# Fitting two helices to an Aha1-like domain

A site that mixes charged side chains, exposed backbone and aromatic rings asks a binder for several kinds of chemistry at once, and every polar group it buries needs a substitute for water. The target here, Activator of Hsp90 ATPase homologue 1/2-like C-terminal domain-containing protein, presents such a surface to a 66-residue minibinder that meets it with two helices. All structures and binding outcomes below are computed, and none has been measured.

Target sequence: MVVKTGTIRQRLLIASVTPKEVYSALIDPKKHSAFTGSRATCDPRRGGKFNAWDKYISGKNLELVKGKKIVQEWKTSEWPEDYPSSILELTFTRKKGGTELRMVHSKVPASQVAKYSEGWGTSYWEPLKEYFGRTVRIETKPKSPKNWEENFSCR

Starting binder: QPSPFSLEELEMMMEIVREMMRILARARRRAYAEGGSEEIQRRLIELTKELYDILGILVREAQAMQ

Structure prediction before any mutation:
């Protein structure tokens, strides 16, 4: 049976941190565990295995370029054992004021795309920004109350 | 089967669930960092996963109405 797949693309700016700091938080299992509040392991080399979220997420490192790029085979415990892994690619670029993280998560089962898109935000990017201790300063960046309310869409 | 909720109601529910997950993320990080009991840590992760599943359902229902 052919499984339909999709691609998730996300981009965010993390203020006041370097590409190496962001890279390290994702690959160092102690830092990964600290910002998610869940257990992670990682053999930080090409071919090394990793897991995250108390083994809910698992996979293998395909390419590691310190401070620049992480490429991983990536799956969750929800997938049948015979499903091929998705591919997670993270790139880190120095920008004025911080680091841009770009994510391309391809070969995701189509039925999971919406859920995983939300999960990257709620379970990774927001906690990661709070881990670096800049959330309060970031929330004061918007100067226009109207623009802030529209972008926030909190209702 | 049509949803019993309007798009506006679904979007409100999604935002409530997202806020709950943000609060739980801070609780999980504190429990991890400060040596919270293994039971509390496990329960917080389990609750987060349940909310995450609910969020996924709500997002798909909202997308189906658009």
């Amino acid at each position: 049976m052919v499984v339909k797949t999709g691609t998730i693309r996300q981009r965010l700016l993390i203020a006041s941190v370097t590409p190496k700091e962001v890279y390290s938080a994702l690959i160092d299992p102690k830092k990964h565990s600290a910002f998610t509040g869940s257990r992670a392991t990682c053999d930080p080399r090409r071919g090394g295995k990793f897991n995250a979220w108390d083994k809910y997420i698992s996979g293998k490192n395909l390419e590691l370029v310190k401070g620049k790029k992480i490429v991983q085979e990536w799956k969750t415990s929800e997938w049948p054992e015979d499903y091929p892994s998705s591919i997670l690619e993270l790139t880190f670029t120095r920008k004025k004021g911080g680091t841009e993280l770009r994510m391309v998560h391809s070969k995701v089962p189509a039925s999971q795309v919406a859920k995983y898109s939300e999960g990257w935000g709620t379970s990774y990017w927001e906690p990661l920004k709070e881990y670096f201790g800049r959330t309060v300063r970031i929330e004061t960046k918007p100067k226009s109350p109207k623009n802030w309310e529209e972008n926030f869409s909190c209702r | 089967q049509p949803s019993p909720f309007s798009l506006e109601e679904l979007e409100m529910m999604m935002e409530i669930v997202r806020e709950m997950m943000r609060i739980l993320a801070r609780a999980r990080r504190r429990a991890y960092a400060e040596g919270g009991s293994e039971e509390i840590q496990r329960r917080l992760i389990e609750l987060t996963k349940e909310l995450y599943d609910i969020l996924g359902i709500l997002v798909r229902e909202a997308q189906a109405m658009q």

Initially, binder helix 1 sets arginines against target E118, E126 and E130 and reaches the target loop around G37. Helix 2 covers target W53, Y56 and K115. Each round modifies the template, meaning the best design so far, and replacements carry forward only when predicted binding improves.

## The far end of helix 2 and the middle of helix 1

In round 1, M12Q with R60L probably makes no difference to binding. Binder position 12 has no lasting contact as either residue. Leucine at 60 gives up the arginine's hydrogen bond to the backbone of target S111, which suggests that this bond is worth little.

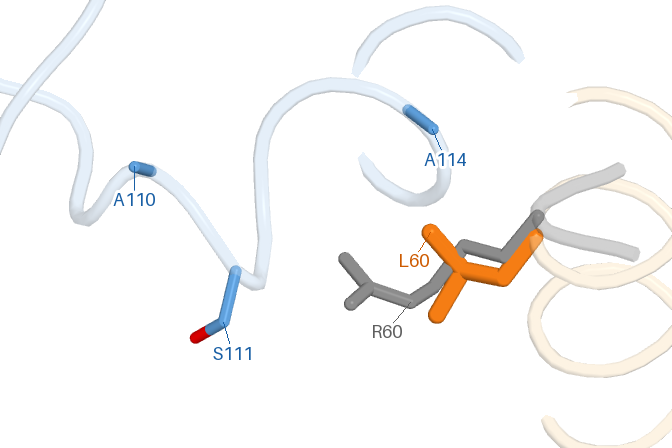
R60L beside target A110, S111 and A114, with the old side chain gray, the new one orange and target residues blue. Each close-up shows one of several predicted models, with close polar atoms joined by dashes; the description keeps to bonds found in a majority of the models.

With A25N and V59A in round 2, the modelled association seems to improve, and both enter the template. Alanine at 25 only grazes target P127, whereas asparagine hydrogen-bonds to the backbone of target T122. Shrinking position 59 moves its contact from target E118 to A114, and binder R18, R28 and K49 also gain contacts. The helices may be seating more closely, though neither replacement can be credited alone.

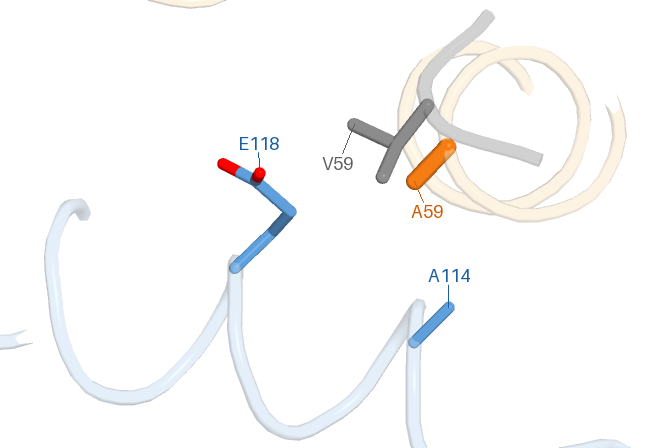
V59A beside target A114 and E118.

For binding to the target, R60L alone is predicted to be neutral in round 3. Arginine rests against target S111 and leucine against target A114, apparently an even exchange.

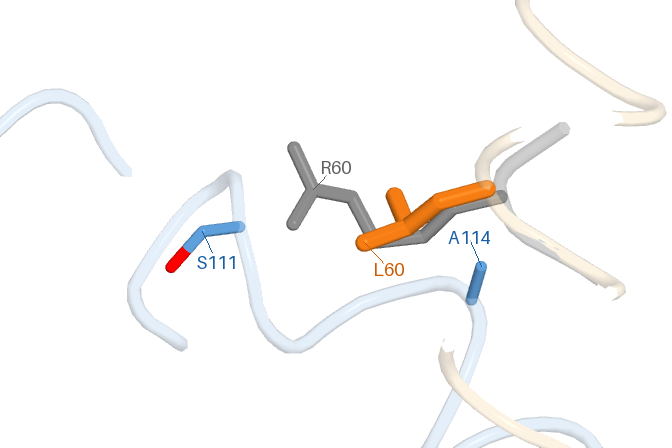
R60L with target S111 and A114.

Grafting R60T onto the template in round 4 leaves its predicted grip unchanged. The short threonine only brushes target S111 and A114, so neither length nor charge seems necessary here.

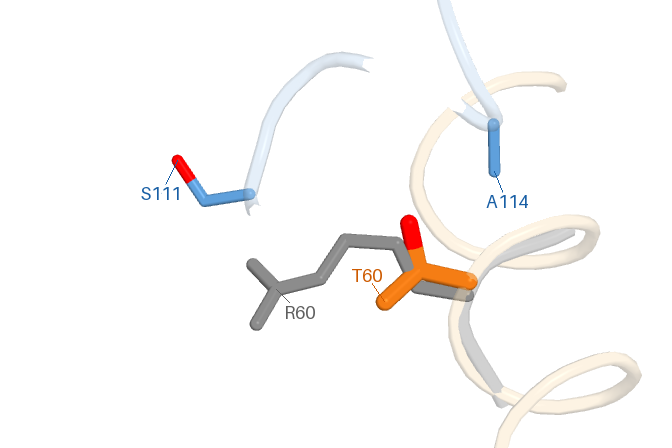
R60T near target S111 and A114.

## The helix 1 arginines and the target's aromatic patch

In round 5, the combination of R26M, R29F and L55I probably impairs binding severely. Both arginines lose their salt bridges to target E130. The methionine finds no stable partner, the phenylalanine lies against target A34, F35 and R134, and position 55 stays on target E118. Leaving that E130 carboxylate unpaired is a plausible cost, but the β-branched isoleucine, less suited to a helix than leucine, could contribute.

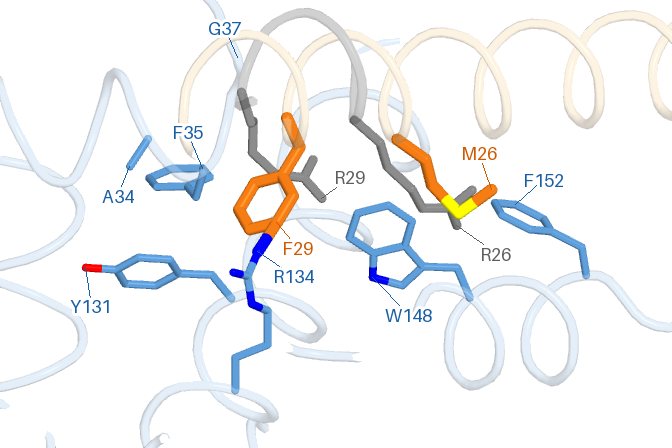
R29F and R26M, with target residues including A34, F35 and R134.

With R28L and I45K in round 6, the computed association seems to hold. Leucine cannot make the arginine's hydrogen bonds to the backbone of target T36 and G37. However, the new lysine pairs with target D54, and binder K49 with target E78, so gains may offset losses.

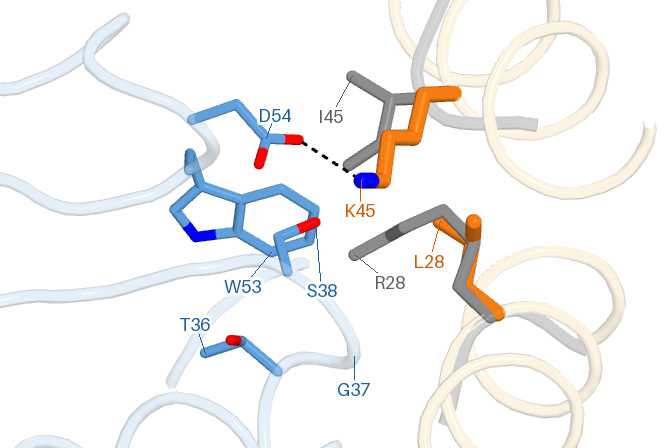
I45K and R28L near target T36, G37, W53 and D54.

Round 7 combines R18Y, R22Y and D53E, and the set is predicted to be strongly detrimental. The tyrosines give up salt bridges to target E118 and E126. Binder Y18 still hydrogen-bonds to target E118, and the rings reach target P145 and P142, while position 53 keeps its bridge to target K115. The likeliest reading is that ring packing poorly repays lost charge pairing along this acidic helix.

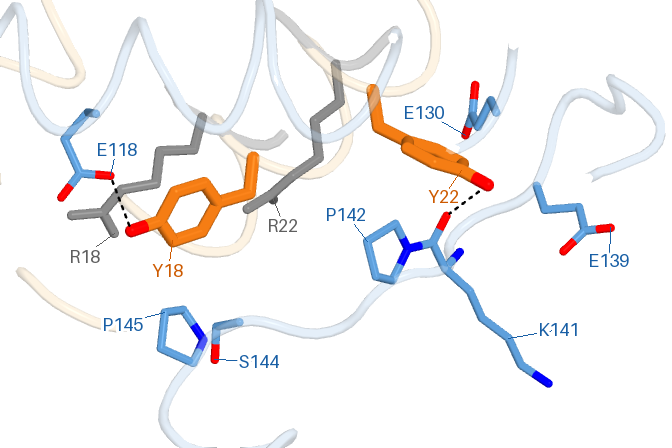
R18Y and R22Y with target E118, P142, S144 and P145.

Grafting K49F onto the template in round 8 improves its predicted grip, and the replacement is kept. Both side chains lie against target W53 and Y56, but phenyl offers those rings a broad nonpolar face with no charge to desolvate, which probably explains the gain. Binder I45 also comes against target W53, and binder M14 against target E118.

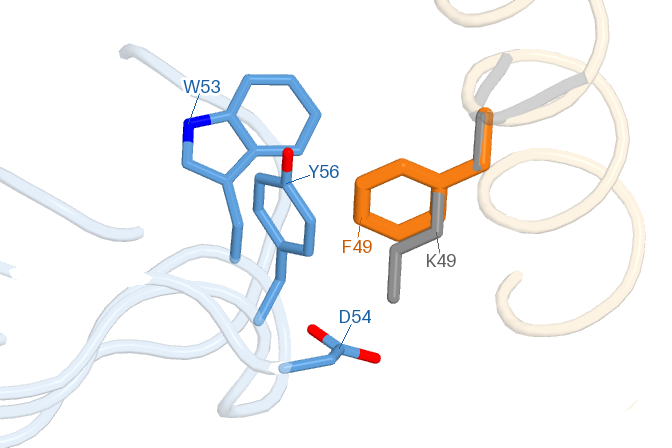
K49F beside target W53, D54 and Y56.

## Around the target's G37 loop

In round 9, R29V probably has no effect on binding. Valine loses the salt bridge to target E130 but also removes a positive charge from beside target R134. These effects may cancel, particularly as binder R26 remains to partner the glutamate.

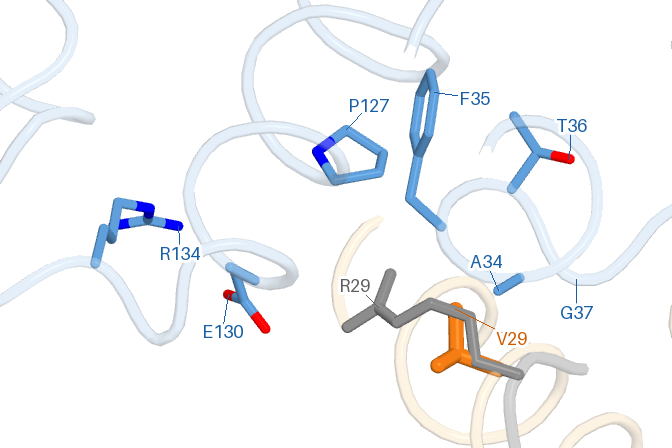
R29V with target F35, E130 and R134.

With R28E, R29Q and Y32H in round 10, the modelled association seems to deteriorate sharply. In the template, these positions hold the target stretch from S33 to G37 and reach target W53 and E130. The variant cannot be placed reliably, so there are no new contacts to interpret. Exchanging arginines for an acid and an amide near an acidic surface is one possible cause.

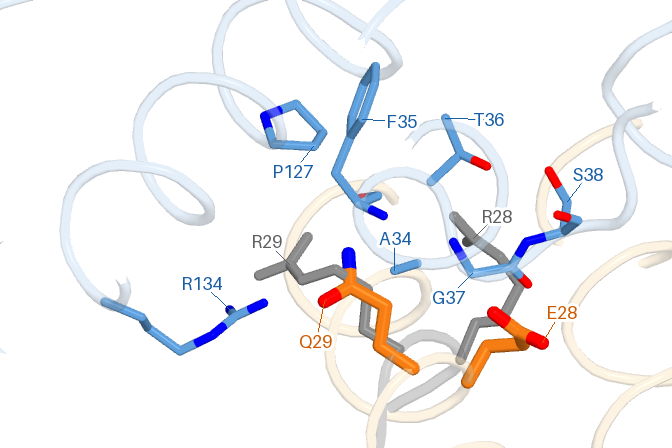
R29Q and R28E, overlaid on the template's pose, near target F35, T36, G37 and R134.

For binding, round 11's R29V, I45L and Y52D are predicted to be neutral together. Valine again only skims the target, while leucine at 45 touches target D54 as well as W53. Aspartate at 52 trades the tyrosine's packing and backbone hydrogen bond for a salt bridge to target K115, which may compensate for the missing ring.

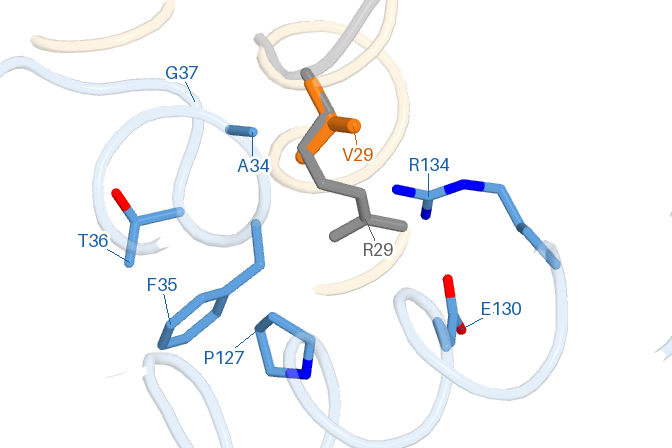
R29V beside target A34 to G37 and R134.

## Along helix 2 and across to helix 1

Grafting R60K onto the template in round 12 leaves its expected grip as it is. Lysine keeps the charge but makes only glancing contact with target S111 and A114, as fits a peripheral position.

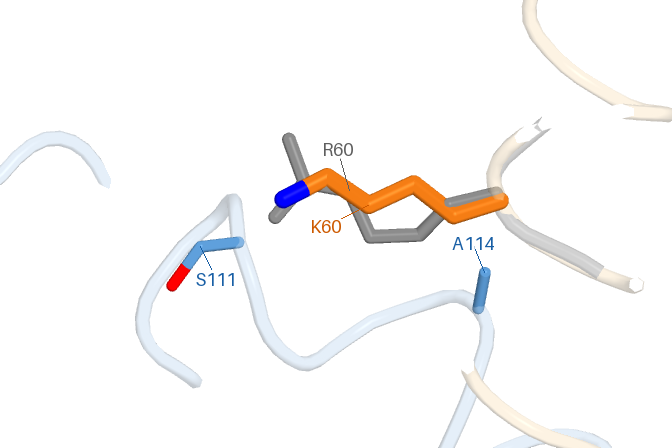
R60K near target S111 and A114.

In round 13, L55M probably impairs binding. Methionine lies against target E118 just as leucine does, so the direct contact does not explain the loss. Elsewhere, binder M21 replaces R18 against target T122, and binder Y52 loses its hydrogen bond to the backbone of target K115. Leucine's shape may support the local fit better than a flexible, unbranched chain.

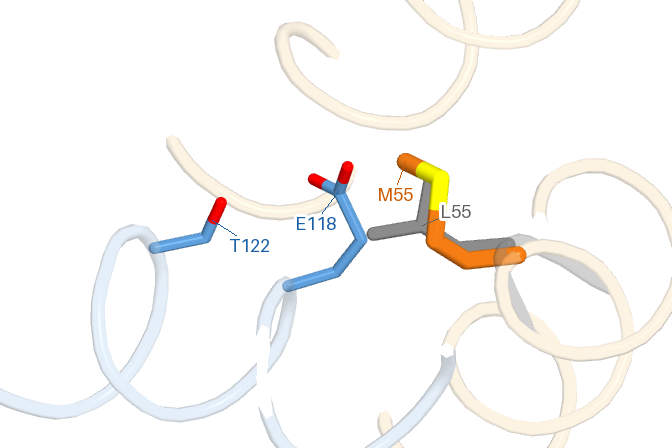
L55M beside target E118 and T122.

With R60H in round 14, the predicted association appears to hold. Histidine scarcely reaches target S111 and A114, and the arginine's contact with that serine again looks dispensable.

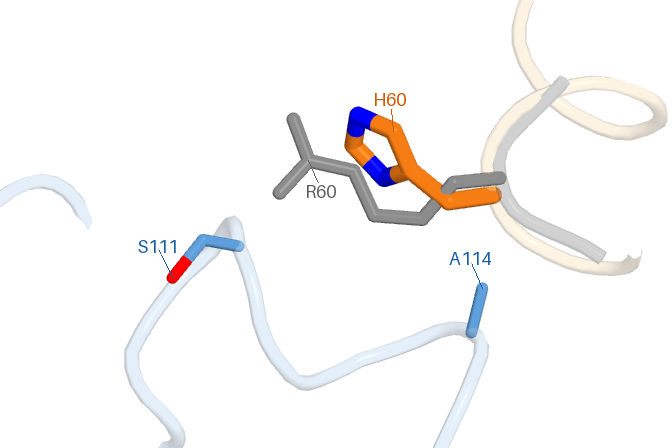
R60H with target S111 and A114.

Round 15 pairs R28Q with Y52I, and the computed effect on binding is neutral. Glutamine preserves the hydrogen bonds to the backbone of target T36 and G37, so a neutral donor can serve this loop. Isoleucine stays against target K115 but loses the tyrosine's hydrogen bond and its contacts with target Y56 and G119, at no apparent net cost.

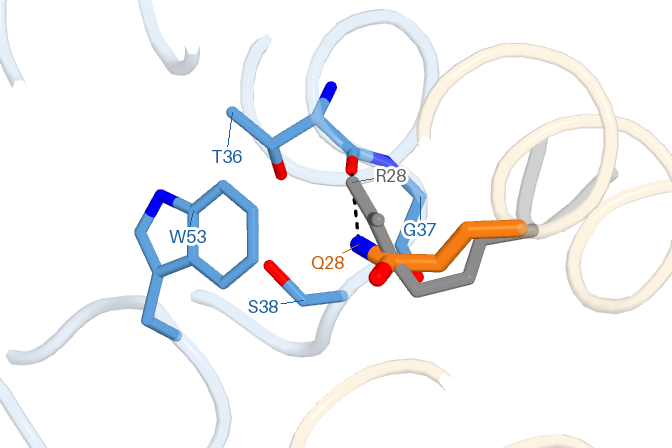
R28Q near target T36, G37, S38 and W53.

Grafting I45Q onto the template in round 16 leaves the modelled grip unchanged. Packing against target W53 gives way to hydrogen bonds with target S38 and D54. Lying between a ring and polar groups, this position seems able to use either chemistry.

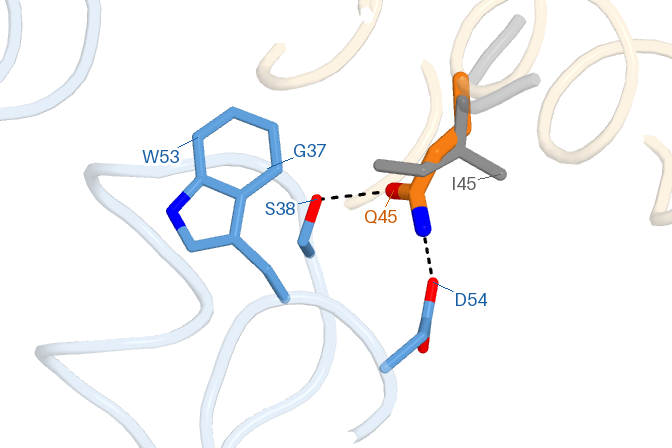
I45Q among target S38, W53 and D54.

In round 17, A59F probably weakens binding. The ring touches target A114, as alanine does, while binder M14 loses contact with target E118. Bulk here may prop the helices away from the surface, which would agree with the earlier gain when valine gives way to alanine alongside A25N.

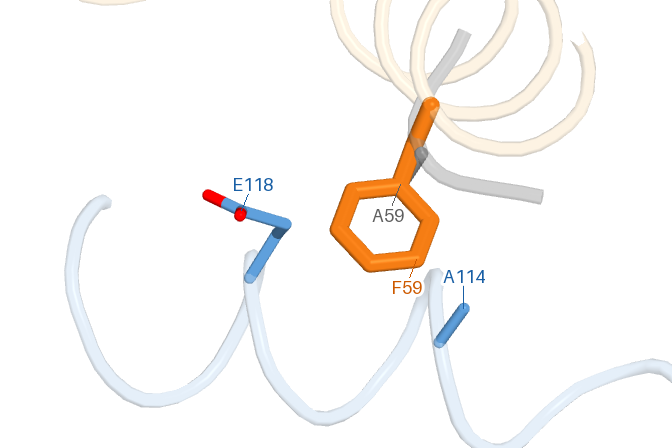
A59F beside target A114 and E118.

With M21L, I45L and Y52W in round 18, the predicted association seems to improve, and all three join the template. Leucine at 21 settles on target T122, which methionine only grazes, and leucine at 45 spans target W53 and D54. Tryptophan gives up the tyrosine's hold on target K115 but lies against target W53 and Y56 and hydrogen-bonds to target S123. Binder N25 now bonds to that serine too, and binder R28 to target S38. An indole, with its broad face and NH donor, plausibly suits this mixed surface, although its contribution is not isolated.

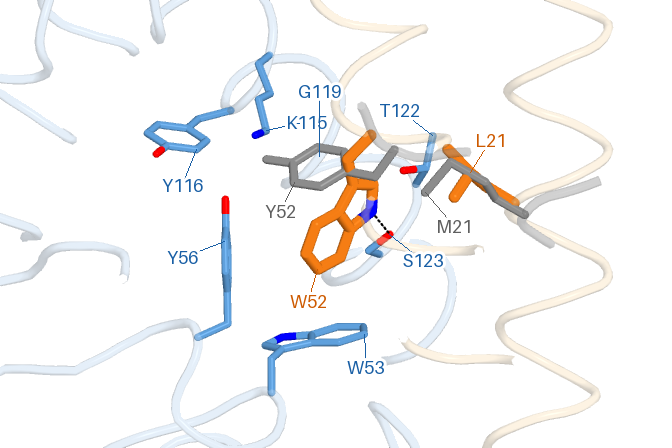
Y52W and M21L with target W53, Y56, T122 and S123.

For binding to the target, R22N is predicted to be neutral in round 19. Asparagine loses the salt bridge to target E126 and hardly reaches the surface. That bridge seems expendable in this template, a caution against blaming it alone for round 7.

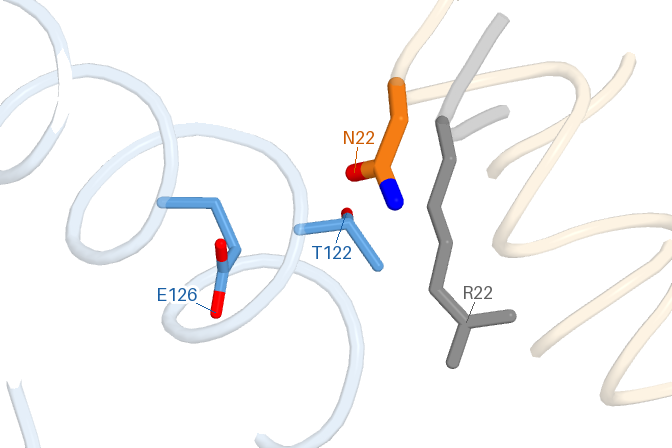
R22N near target T122 and E126.

## The interface as a whole

The best design is the template from round 18, carrying M21L, A25N, I45L, K49F, Y52W and V59A. Its interface is modelled with confidence, and it is predicted to bind far better than the starting binder.

Final binder: QPSPFSLEELEMMMEIVREMLRILNRARRRAYAEGGSEEIQRRLLELTFELWDILGILAREAQAMQ

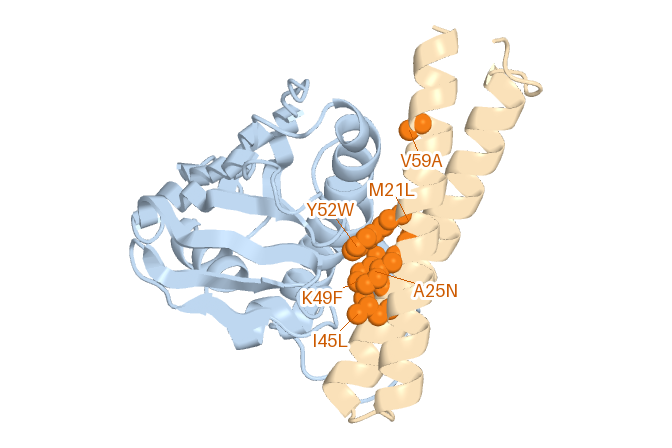
The final complex, with the target pale blue, the binder pale orange and side chains that differ from the start as orange spheres.

The predictions favor an aromatic center, with binder F49 and W52 on the patch formed by target W53 and Y56. Beside it, they favor asparagine at binder position 25 to hydrogen-bond with target T122 and S123, leucines at binder positions 21 and 55, and a small residue at 59. Of the retained replacements, only K49F shows its predicted benefit in isolation.

Around that center, the favored designs keep a hydrogen-bond donor at binder position 28 for the target's G37 loop, and arginines at 18 and 26 facing target E118 and E130. Binder positions 22 and 29 can each give up arginine, while 45 and 60 accept varied side chains. The predictions argue against bulk at 59, methionine at 55, and removing helix 1 arginines in pairs, a feature shared by every large loss in modelled binding.